# Designing a minibinder against a putative zinc-finger domain-containing protein

Target sequence: MTCTEFLAILDDVIDESIAAETRTEIETHLKKCGHCEVVLNTTRKTIEIFRCHEIYELPTEVSERLHTKIMDRCKKVR

Starting binder sequence: SSIAYQLRMLFIKILGKELKKSKSEDEFLKVLDVASEVFLIEAAKFLEEEGISEKRKKEIMDMLKNFVKNLKKNLRKIAKSGEWKKQ

Predicted starting complex, target first:
């Protein structure tokens, strides 16, 4: 597993939605890459201080708009 | 708040996918900066559309800015270390 592969699934790692076989690969990567471990730990800490049990989901339109806007701008700088 | 949590999780998802496409350190850093900028702009627009009070909007935006600041700091270390280049 590469650092960019780890970063691409970081949201699933934080949300604990990773399959068991992938979990071992992640644990191996974090033992080898201190920077990715720091990213995971600090991201969890930053998110957890505002954790809430209220049920809220972003409207699908907002989620799609955010993704498209970011993706389009990233294309321009590549 | 739940809004702030959902926005941050969405950003992590999008950012990770866009960073994976990077072919160089320069590309990685440019993508990181531009994705972060657009995220904060679009998040502010969404909060305005929802009619959230200016006080709550500021509180949420401060949380998002701090989150982005810390995430960028640590991701820049990955980019500069050369570790992300390994196949």
């Amino acid at each position: 597993m590469t650092c960019t592969e780890f970063l691409a699934i970081l949201d699933d790692v934080i949300d604990e939605s990773i399959a068991a076989e992938t979990r071992t690969e992640i644990e191996t990567h974090l033992k080898k890459c201190g920077h990715c471990e720091v990213v995971l730990n600090t991201t969890r800490k930053t998110i957890e201080i505002f954790r809430c049990h209220e049920i809220y989901e972003l409207p699908t339109e907002v989620s799609e708009r955010l993704h498209t806007k970011i993706m389009d701008r990233c294309k321009k700088v590549r | 708040s739940s809004i702030a949590y959902q926005l941050r999780m969405l950003f992590i998802k999008i950012l990770g996918k866009e960073l994976k496409k990077s072919k160089s350190e320069d590309e990685f850093l440019k993508v990181l900066d531009v994705a972060s900028e657009v995220f904060l702009i679009e998040a502010a627009k969404f909060l305005e559309e929802e009619g959230i009070s200016e006080k709550r909007k500021k509180e949420i935006m401060d949380m998002l800015k701090n989150f982005v600041k810390n995430l960028k700091k640590n991701l820049r270390k990955i980019a500069k270390s050369g570790e992300w280049k390994k196949q």

Every structure and outcome here is computed, so our verdicts rest on predicted interfaces rather than measured affinities.

## Round 1

We begin with four binder mutations: Gln6 to Met, Ile14 to Phe, Lys20 to Glu and Ala43 to His. On the target, Gln6 rests against Tyr56 and Leu58, Ile14 against Leu66, His67 and Ile70, and Lys20 against Thr4 and Ala8. Ala43 just grazes Leu66.

Predicted binding is reduced, so we keep the starting design. His43 gains a hydrogen bond to target Tyr56, but Met6 trades target Leu58 for Phe50, Phe14 loses target Leu66, and Glu20 sits near the like-charged target Glu5. Lost packing and repulsion may both contribute, though we cannot single out one mutation.

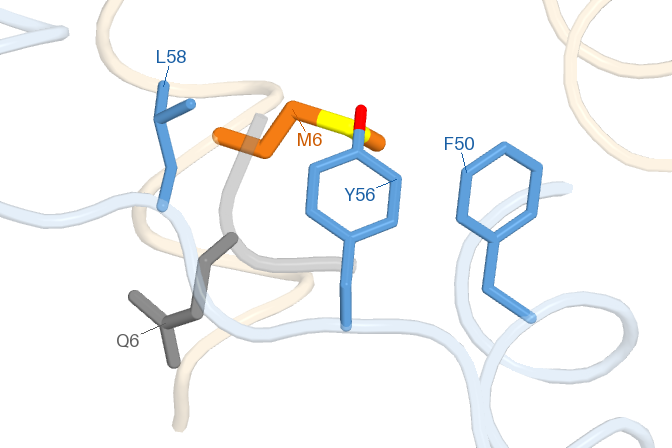
Gln6 to Met beside target Phe50, Tyr56 and Leu58, with the old side chain gray, the new one orange and the target's residues blue. Throughout, dashed lines are the polar contacts of just the one model drawn; the text goes by what most predictions agree on, which may be fewer bonds.

## Round 2

Next we change Leu10 to Glu in the binder's first helix, where the leucine contacts target Leu58, Ser63 and Leu66.

Predicted binding is essentially unchanged, and leucine stays. Glutamate still reaches target Leu58 and Ser63, so its carbon stem may supply enough of the original packing.

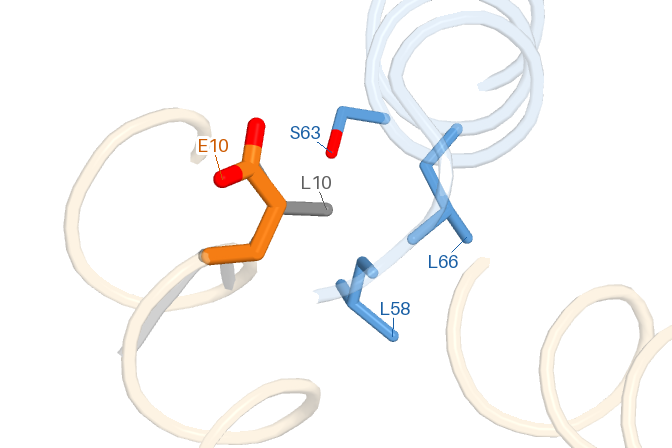
Leu10 to Glu with target Leu58, Ser63 and Leu66.

## Round 3

Here we combine Val31 to Leu, Glu37 to Gln, Asn74 to Thr and Ser81 to Asn. Val31 lies against target Cys74 and Arg78, and Asn74 hydrogen-bonds to target Thr42. Glu37 and Ser81 only brush target Arg73 and His35, respectively.

The combination comes out behind in the prediction and is dropped. Leu31 adds target Val77, and Asn81 hydrogen-bonds to target His35. However, Thr74 exchanges its hydrogen bond for contact with target Val38 and Val39, Gln37 drifts free, and binder Glu18 loses a backbone hydrogen bond to target Arg78. The losses may outweigh the gains, but their shares are unknown.

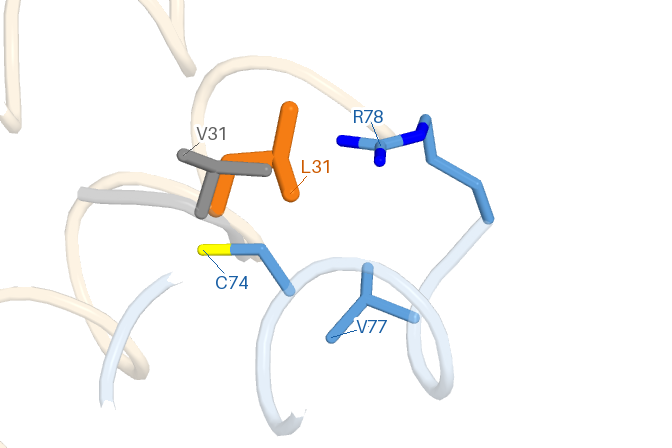
Val31 to Leu with target Cys74, Val77 and Arg78.

## Round 4

Now consider Glu18 to Tyr. This first-helix glutamate touches target Met71 and Cys74, and holds target Arg78 through a salt bridge and a backbone hydrogen bond.

Predicted affinity decreases, so we retain glutamate. Tyrosine keeps the contacts with Met71 and Cys74 but loses both links to Arg78, which also slips away from binder Val31. A negative charge here probably helps secure the target's C-terminal end.

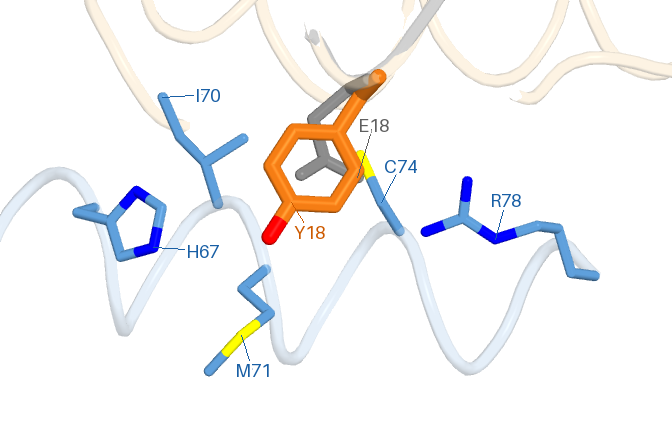
Glu18 to Tyr with target His67, Ile70, Met71, Cys74 and Arg78.

## Round 5

In the binder's third helix, we take Leu75 to Met. The leucine nestles against target Leu7 and Val39.

The two designs are about level in the prediction, and we keep leucine. Methionine holds on to target Leu7 while losing Val39, suggesting some latitude in the shape of this hydrophobic side chain.

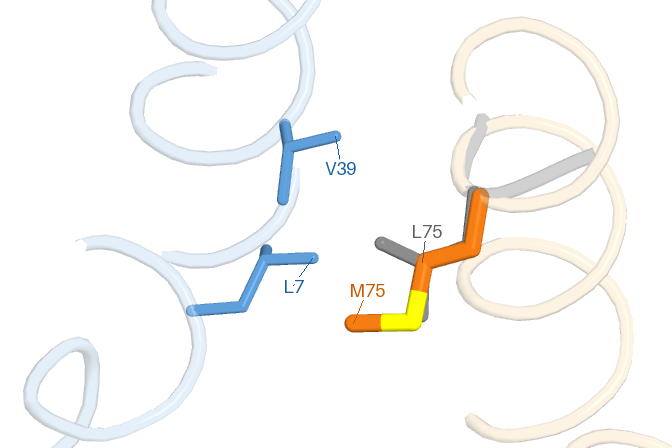
Leu75 to Met with target Leu7 and Val39.

## Round 6

Back in the first helix, we change the binder's Leu7 to Asn. Its partner is Leu58, in a loop of the target.

This variant is inferior by the score and is set aside. Asparagine only skims target Glu57 and Leu58, and the binder shifts position. Binder Gln6 loses target Tyr56, binder Leu10 loses Leu58, and binder Arg8 loses its hydrogen bond to the backbone of target Thr46. The leucine likely seats this end of the helix through hydrophobic packing that a polar amide cannot replace.

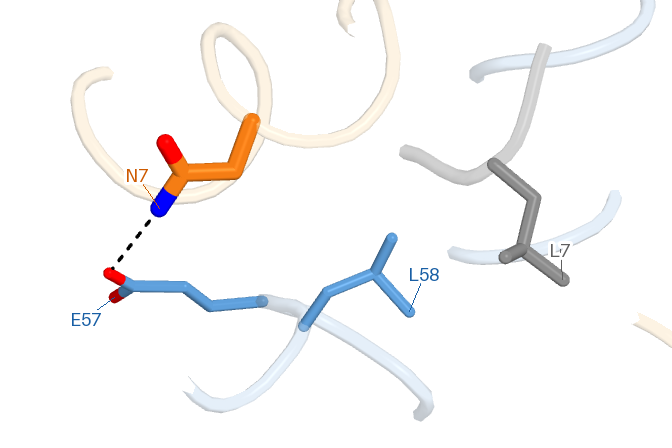
Leu7 to Asn near target Glu57 and Leu58, with the old binder laid onto the new pose.

## Round 7

We turn to the second helix with Phe39 to His. The phenylalanine leans on target Leu66.

The prediction shows no real change, and the running best stands. Histidine contacts target Ile70 instead, so a smaller, more polar ring seems acceptable. Binder Arg8 again loses its hydrogen bond to target Thr46, which suggests that this bond is not decisive alone.

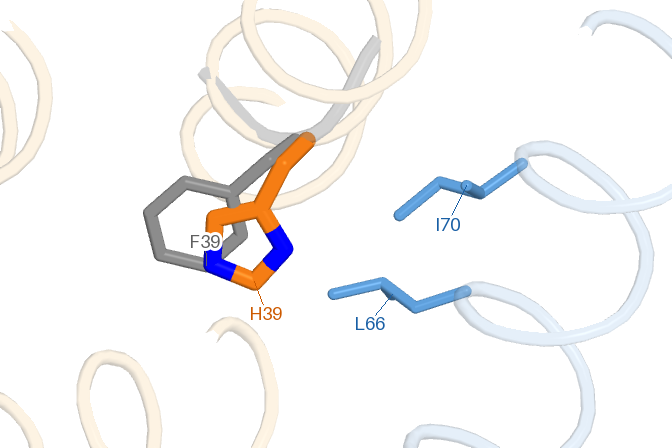
Phe39 to His with target Leu66 and Ile70.

## Round 8

On the same helix, we try Val34 to Asn. The valine sits against target Arg73, Cys74 and Val77.

Predicted affinity holds about steady, so valine remains. Asparagine gives up Cys74 but hydrogen-bonds to Arg73, which also forms a salt bridge with binder Glu37. The polar gains may offset the lost packing.

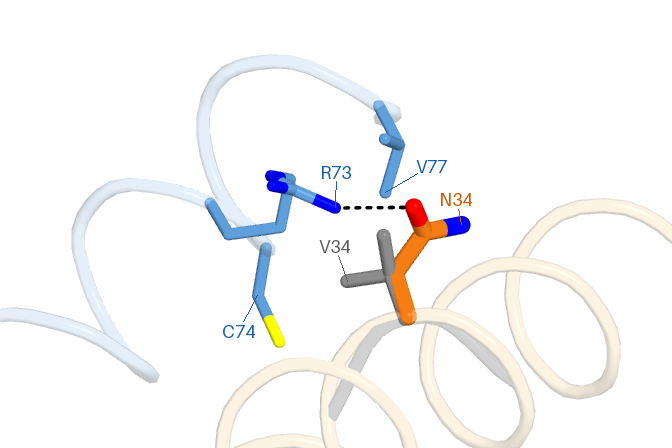
Val34 to Asn with target Arg73, Cys74 and Val77.

## Round 9

Our next mutation is Met63 to Lys, in the third helix. The methionine has no consistent contact with the target.

Predicted binding is improved, and this becomes the running best. Lysine has no consistent partner in this model either, although binder Lys77 now touches target His35. The contacts do not really explain the gain.

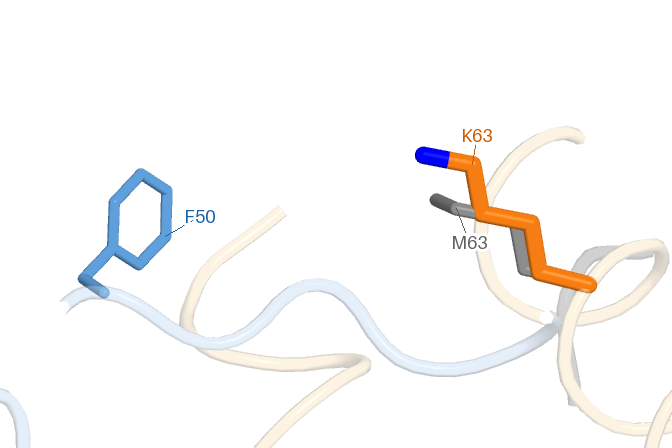
Met63 to Lys with target Phe50.

## Round 10

With Lys63 in place, we change Asn74 to His. The asparagine, on the binder's third helix, hydrogen-bonds to target Thr42.

Histidine comes out behind in the prediction, so asparagine stays. The ring lies against target Val38 and Thr42 without the hydrogen bond. Binder Lys77 also loses target His35, and binder Ile78 loses target Leu7. Perhaps the ring fits less well than an amide and disturbs its neighbors.

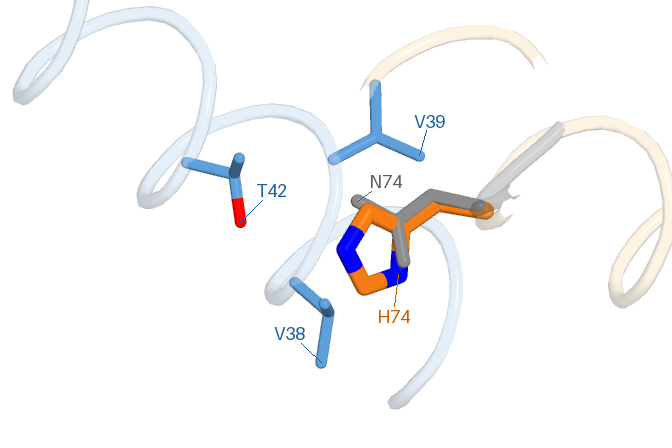
Asn74 to His with target Val38, Val39 and Thr42.

## Round 11

Now we take Ile12 to Arg. This first-helix isoleucine presses against target Leu10 and Asp11.

Predicted affinity decreases, and we discard the mutation. You might expect arginine to pair with Asp11, but it finds no lasting partner and the binder moves. Binder Tyr5 loses a hydrogen bond to target Asp15, and binder Arg8 lets go of target Thr46 and Ile47. The site probably needs nonpolar packing, despite the acid nearby.

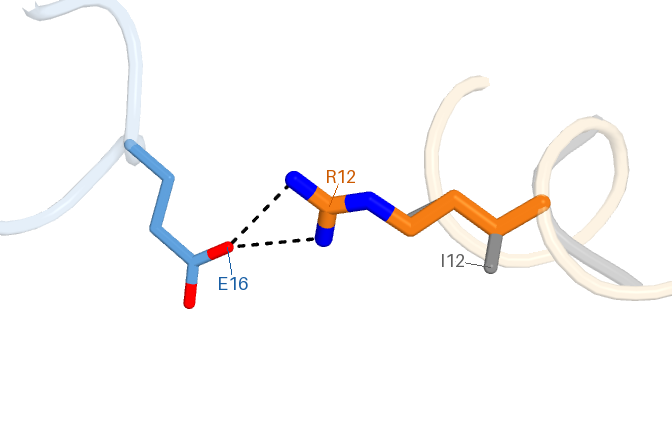
Ile12 to Arg with target Glu16, the old binder laid onto the new pose.

## Round 12

At the start of the first helix, we change Ser2 to Gly. The serine touches target Tyr56.

Predicted binding is much the same, and serine is kept. Glycine gives up that contact and makes a backbone hydrogen bond to target Glu54, plausibly an even trade.

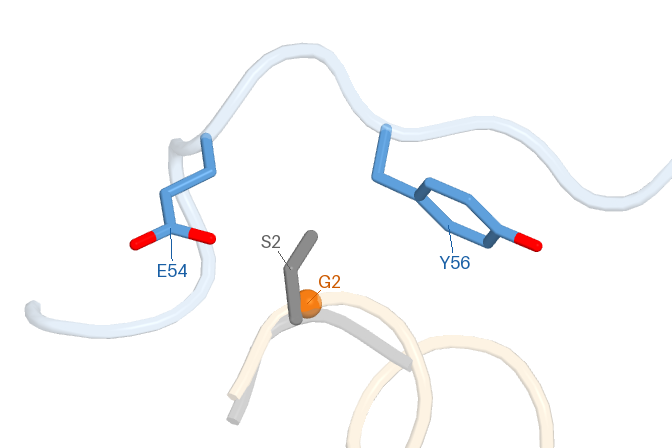
Ser2 to Gly with target Glu54 and Tyr56.

## Round 13

This round combines Met9 to His, Ile12 to Leu, Val34 to Tyr and Lys86 to Leu. On the target, Met9 contacts Asp11 and Ile14, Ile12 contacts Leu10 and Asp11, and Val34 contacts Arg73, Cys74 and Val77. Lys86 has no regular partner.

By the score, the set is inferior, and none of it carries forward. His9 hydrogen-bonds to target Asp11 and Asp15 but loses target Ile14. Leu12 loses target Leu10, Tyr34 loses target Cys74, and Leu86 merely brushes the target's N-terminus. Thinner hydrophobic packing could be the cost, although no single mutation can be blamed.

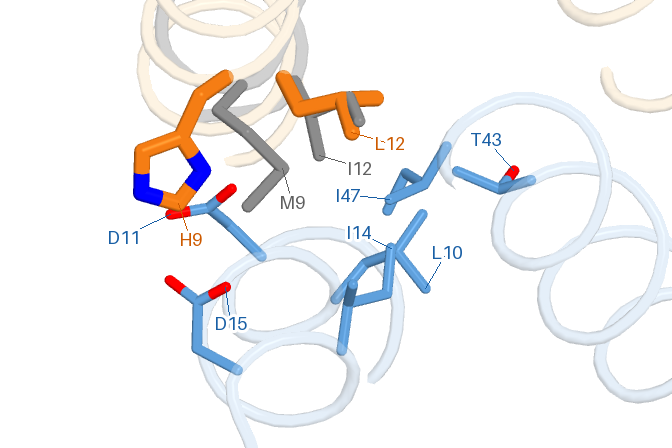
Ile12 to Leu and Met9 to His with target Leu10, Asp11, Ile14, Asp15, Thr43 and Ile47.

## Round 14

We return to the binder residue that hydrogen-bonds to target Thr42, changing Asn74 to Ser.

Predicted binding is reduced, leaving the running best as it was. Serine touches target Val39 and makes no bond to Thr42. It may be too short to fill the space as the amide does.

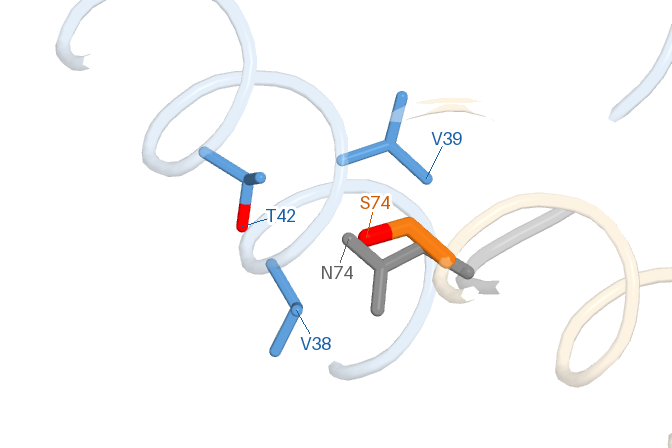
Asn74 to Ser with target Val38, Val39 and Thr42.

## Round 15

At the same position we try Asn74 to Gln, again replacing the partner of target Thr42.

This time the prediction is roughly a tie, and we keep asparagine. Glutamine rests on target Val38, also without the hydrogen bond. Losing that bond therefore cannot fully explain the histidine and serine results, and the fit of an amide side chain may matter more.

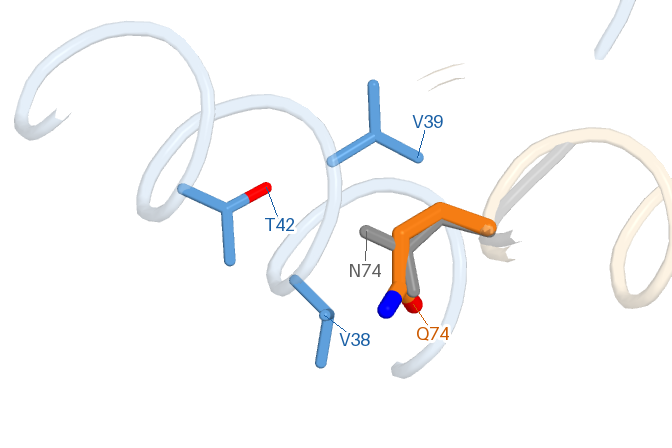
Asn74 to Gln with target Val38, Val39 and Thr42.

## Round 16

One helical turn along, we change Ile78 to Leu. The isoleucine sits among target Cys3, Leu7, His35, Cys36 and Val39.

Leucine comes out ahead in the prediction and joins the running best. It keeps target Leu7, His35 and Cys36, while binder Phe11, Asn70 and Ser81 pick up target Ile70, Thr46 and His35, respectively. Other contacts go, including a salt bridge from binder Glu27 to target Arg78. Leucine branches farther from the backbone and suits helices well, so it may let the third helix settle more comfortably.

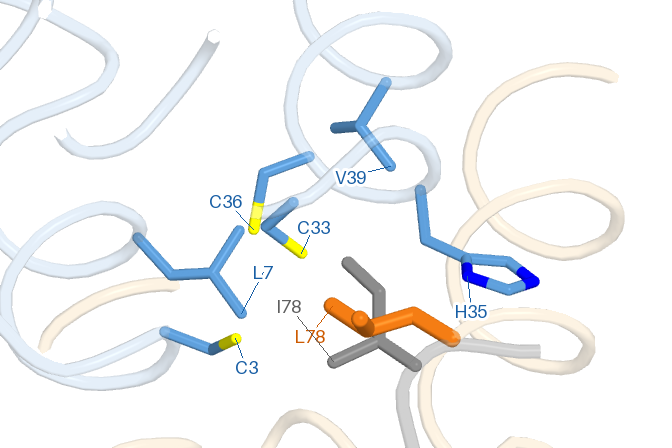
Ile78 to Leu with target Cys3, Leu7, Cys33, His35, Cys36 and Val39.

## Round 17

We now combine Ile12 to Met, Val34 to Ile, Phe46 to Glu and Ile52 to Val. On the target, Ile12 touches Leu10 and Asp11, Val34 touches Arg73, Cys74 and Val77, and Phe46 touches Leu58, Pro59 and Val62. Ile52, in a binder loop, has no stable contact.

Predicted affinity increases, and all four mutations carry forward. Met12 extends its reach to target Ile14, Ile34 keeps valine's partners, and Val52 stays clear. Glu46 lies against target Val62 and Leu66 and forms a salt bridge with target Arg65, while binder Arg8 gains one with target Glu48. Charge pairing and methionine's reach could both help, but this round cannot separate them.

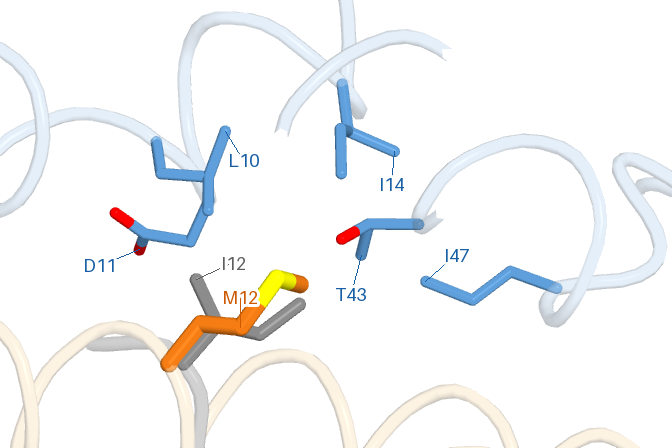
Ile12 to Met with target Leu10, Asp11, Ile14, Thr43 and Ile47.

## Round 18

Here we change Glu46 to Phe, restoring the starting residue. The glutamate contacts target Val62 and Leu66 and pairs with target Arg65.

The reversal is inferior by the score, so glutamate stays. Phenylalanine returns to target Leu58, Pro59 and Val62, and a few contacts appear elsewhere, but its position no longer pairs with Arg65. Because this mutation comes alone, it shows that the prediction prefers Glu46 in this design, probably for that salt bridge.

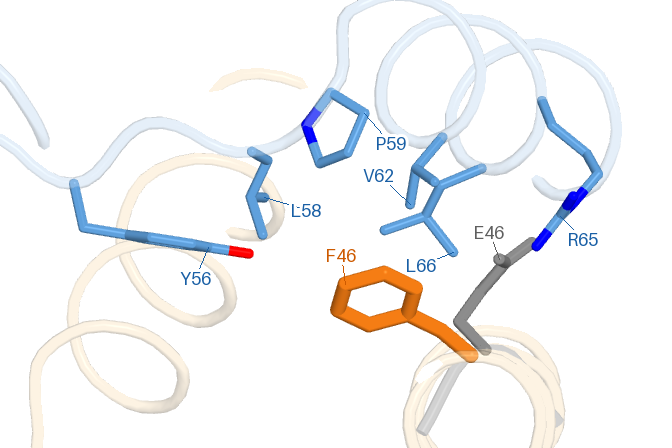
Glu46 to Phe with target Tyr56, Leu58, Pro59, Val62, Arg65 and Leu66.

## What this target wants from a binder

The best design overall is the one from round 17, which comes out far ahead of the start in the prediction and has a confidently modelled interface. It carries Ile12 to Met, Val34 to Ile, Phe46 to Glu, Ile52 to Val, Met63 to Lys and Ile78 to Leu.

Final binder sequence: SSIAYQLRMLFMKILGKELKKSKSEDEFLKVLDIASEVFLIEAAKELEEEGVSEKRKKEIMDKLKNFVKNLKKNLRKLAKSGEWKKQ

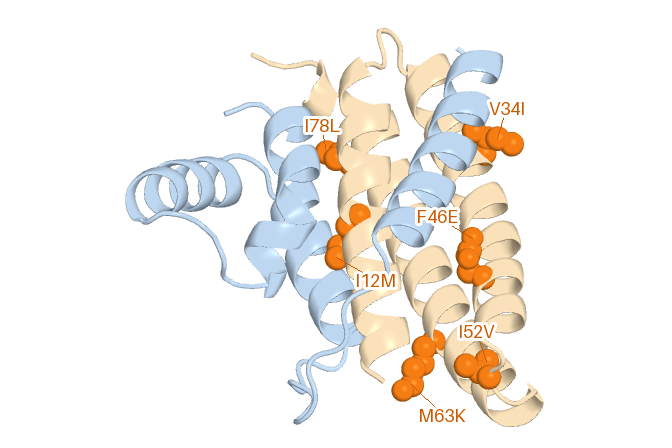
The whole final complex, with the target pale blue, the binder pale orange and the side chains that differ from the start as orange spheres.

The predictions favor hydrophobic side chains at binder position 7, against target Leu58, and at position 12, against target Leu10. In the third helix, they favor leucine at 78, beside target His35 and Cys36, and an amide at 74, facing target Thr42.

They also favor matching the target's charges, with binder Glu18 opposite target Arg78 and binder Glu46 opposite target Arg65. Binder Lys63 is preferred too, and in the final model it joins binder Arg8 in pairing with target Glu48. Binder positions 2, 10, 34, 39 and 75 appear more forgiving, each tolerating a substitution.

What the predictions disfavor is asparagine at binder position 7, arginine at 12, histidine or serine at 74, and an aromatic ring in place of the glutamate at 18 or 46.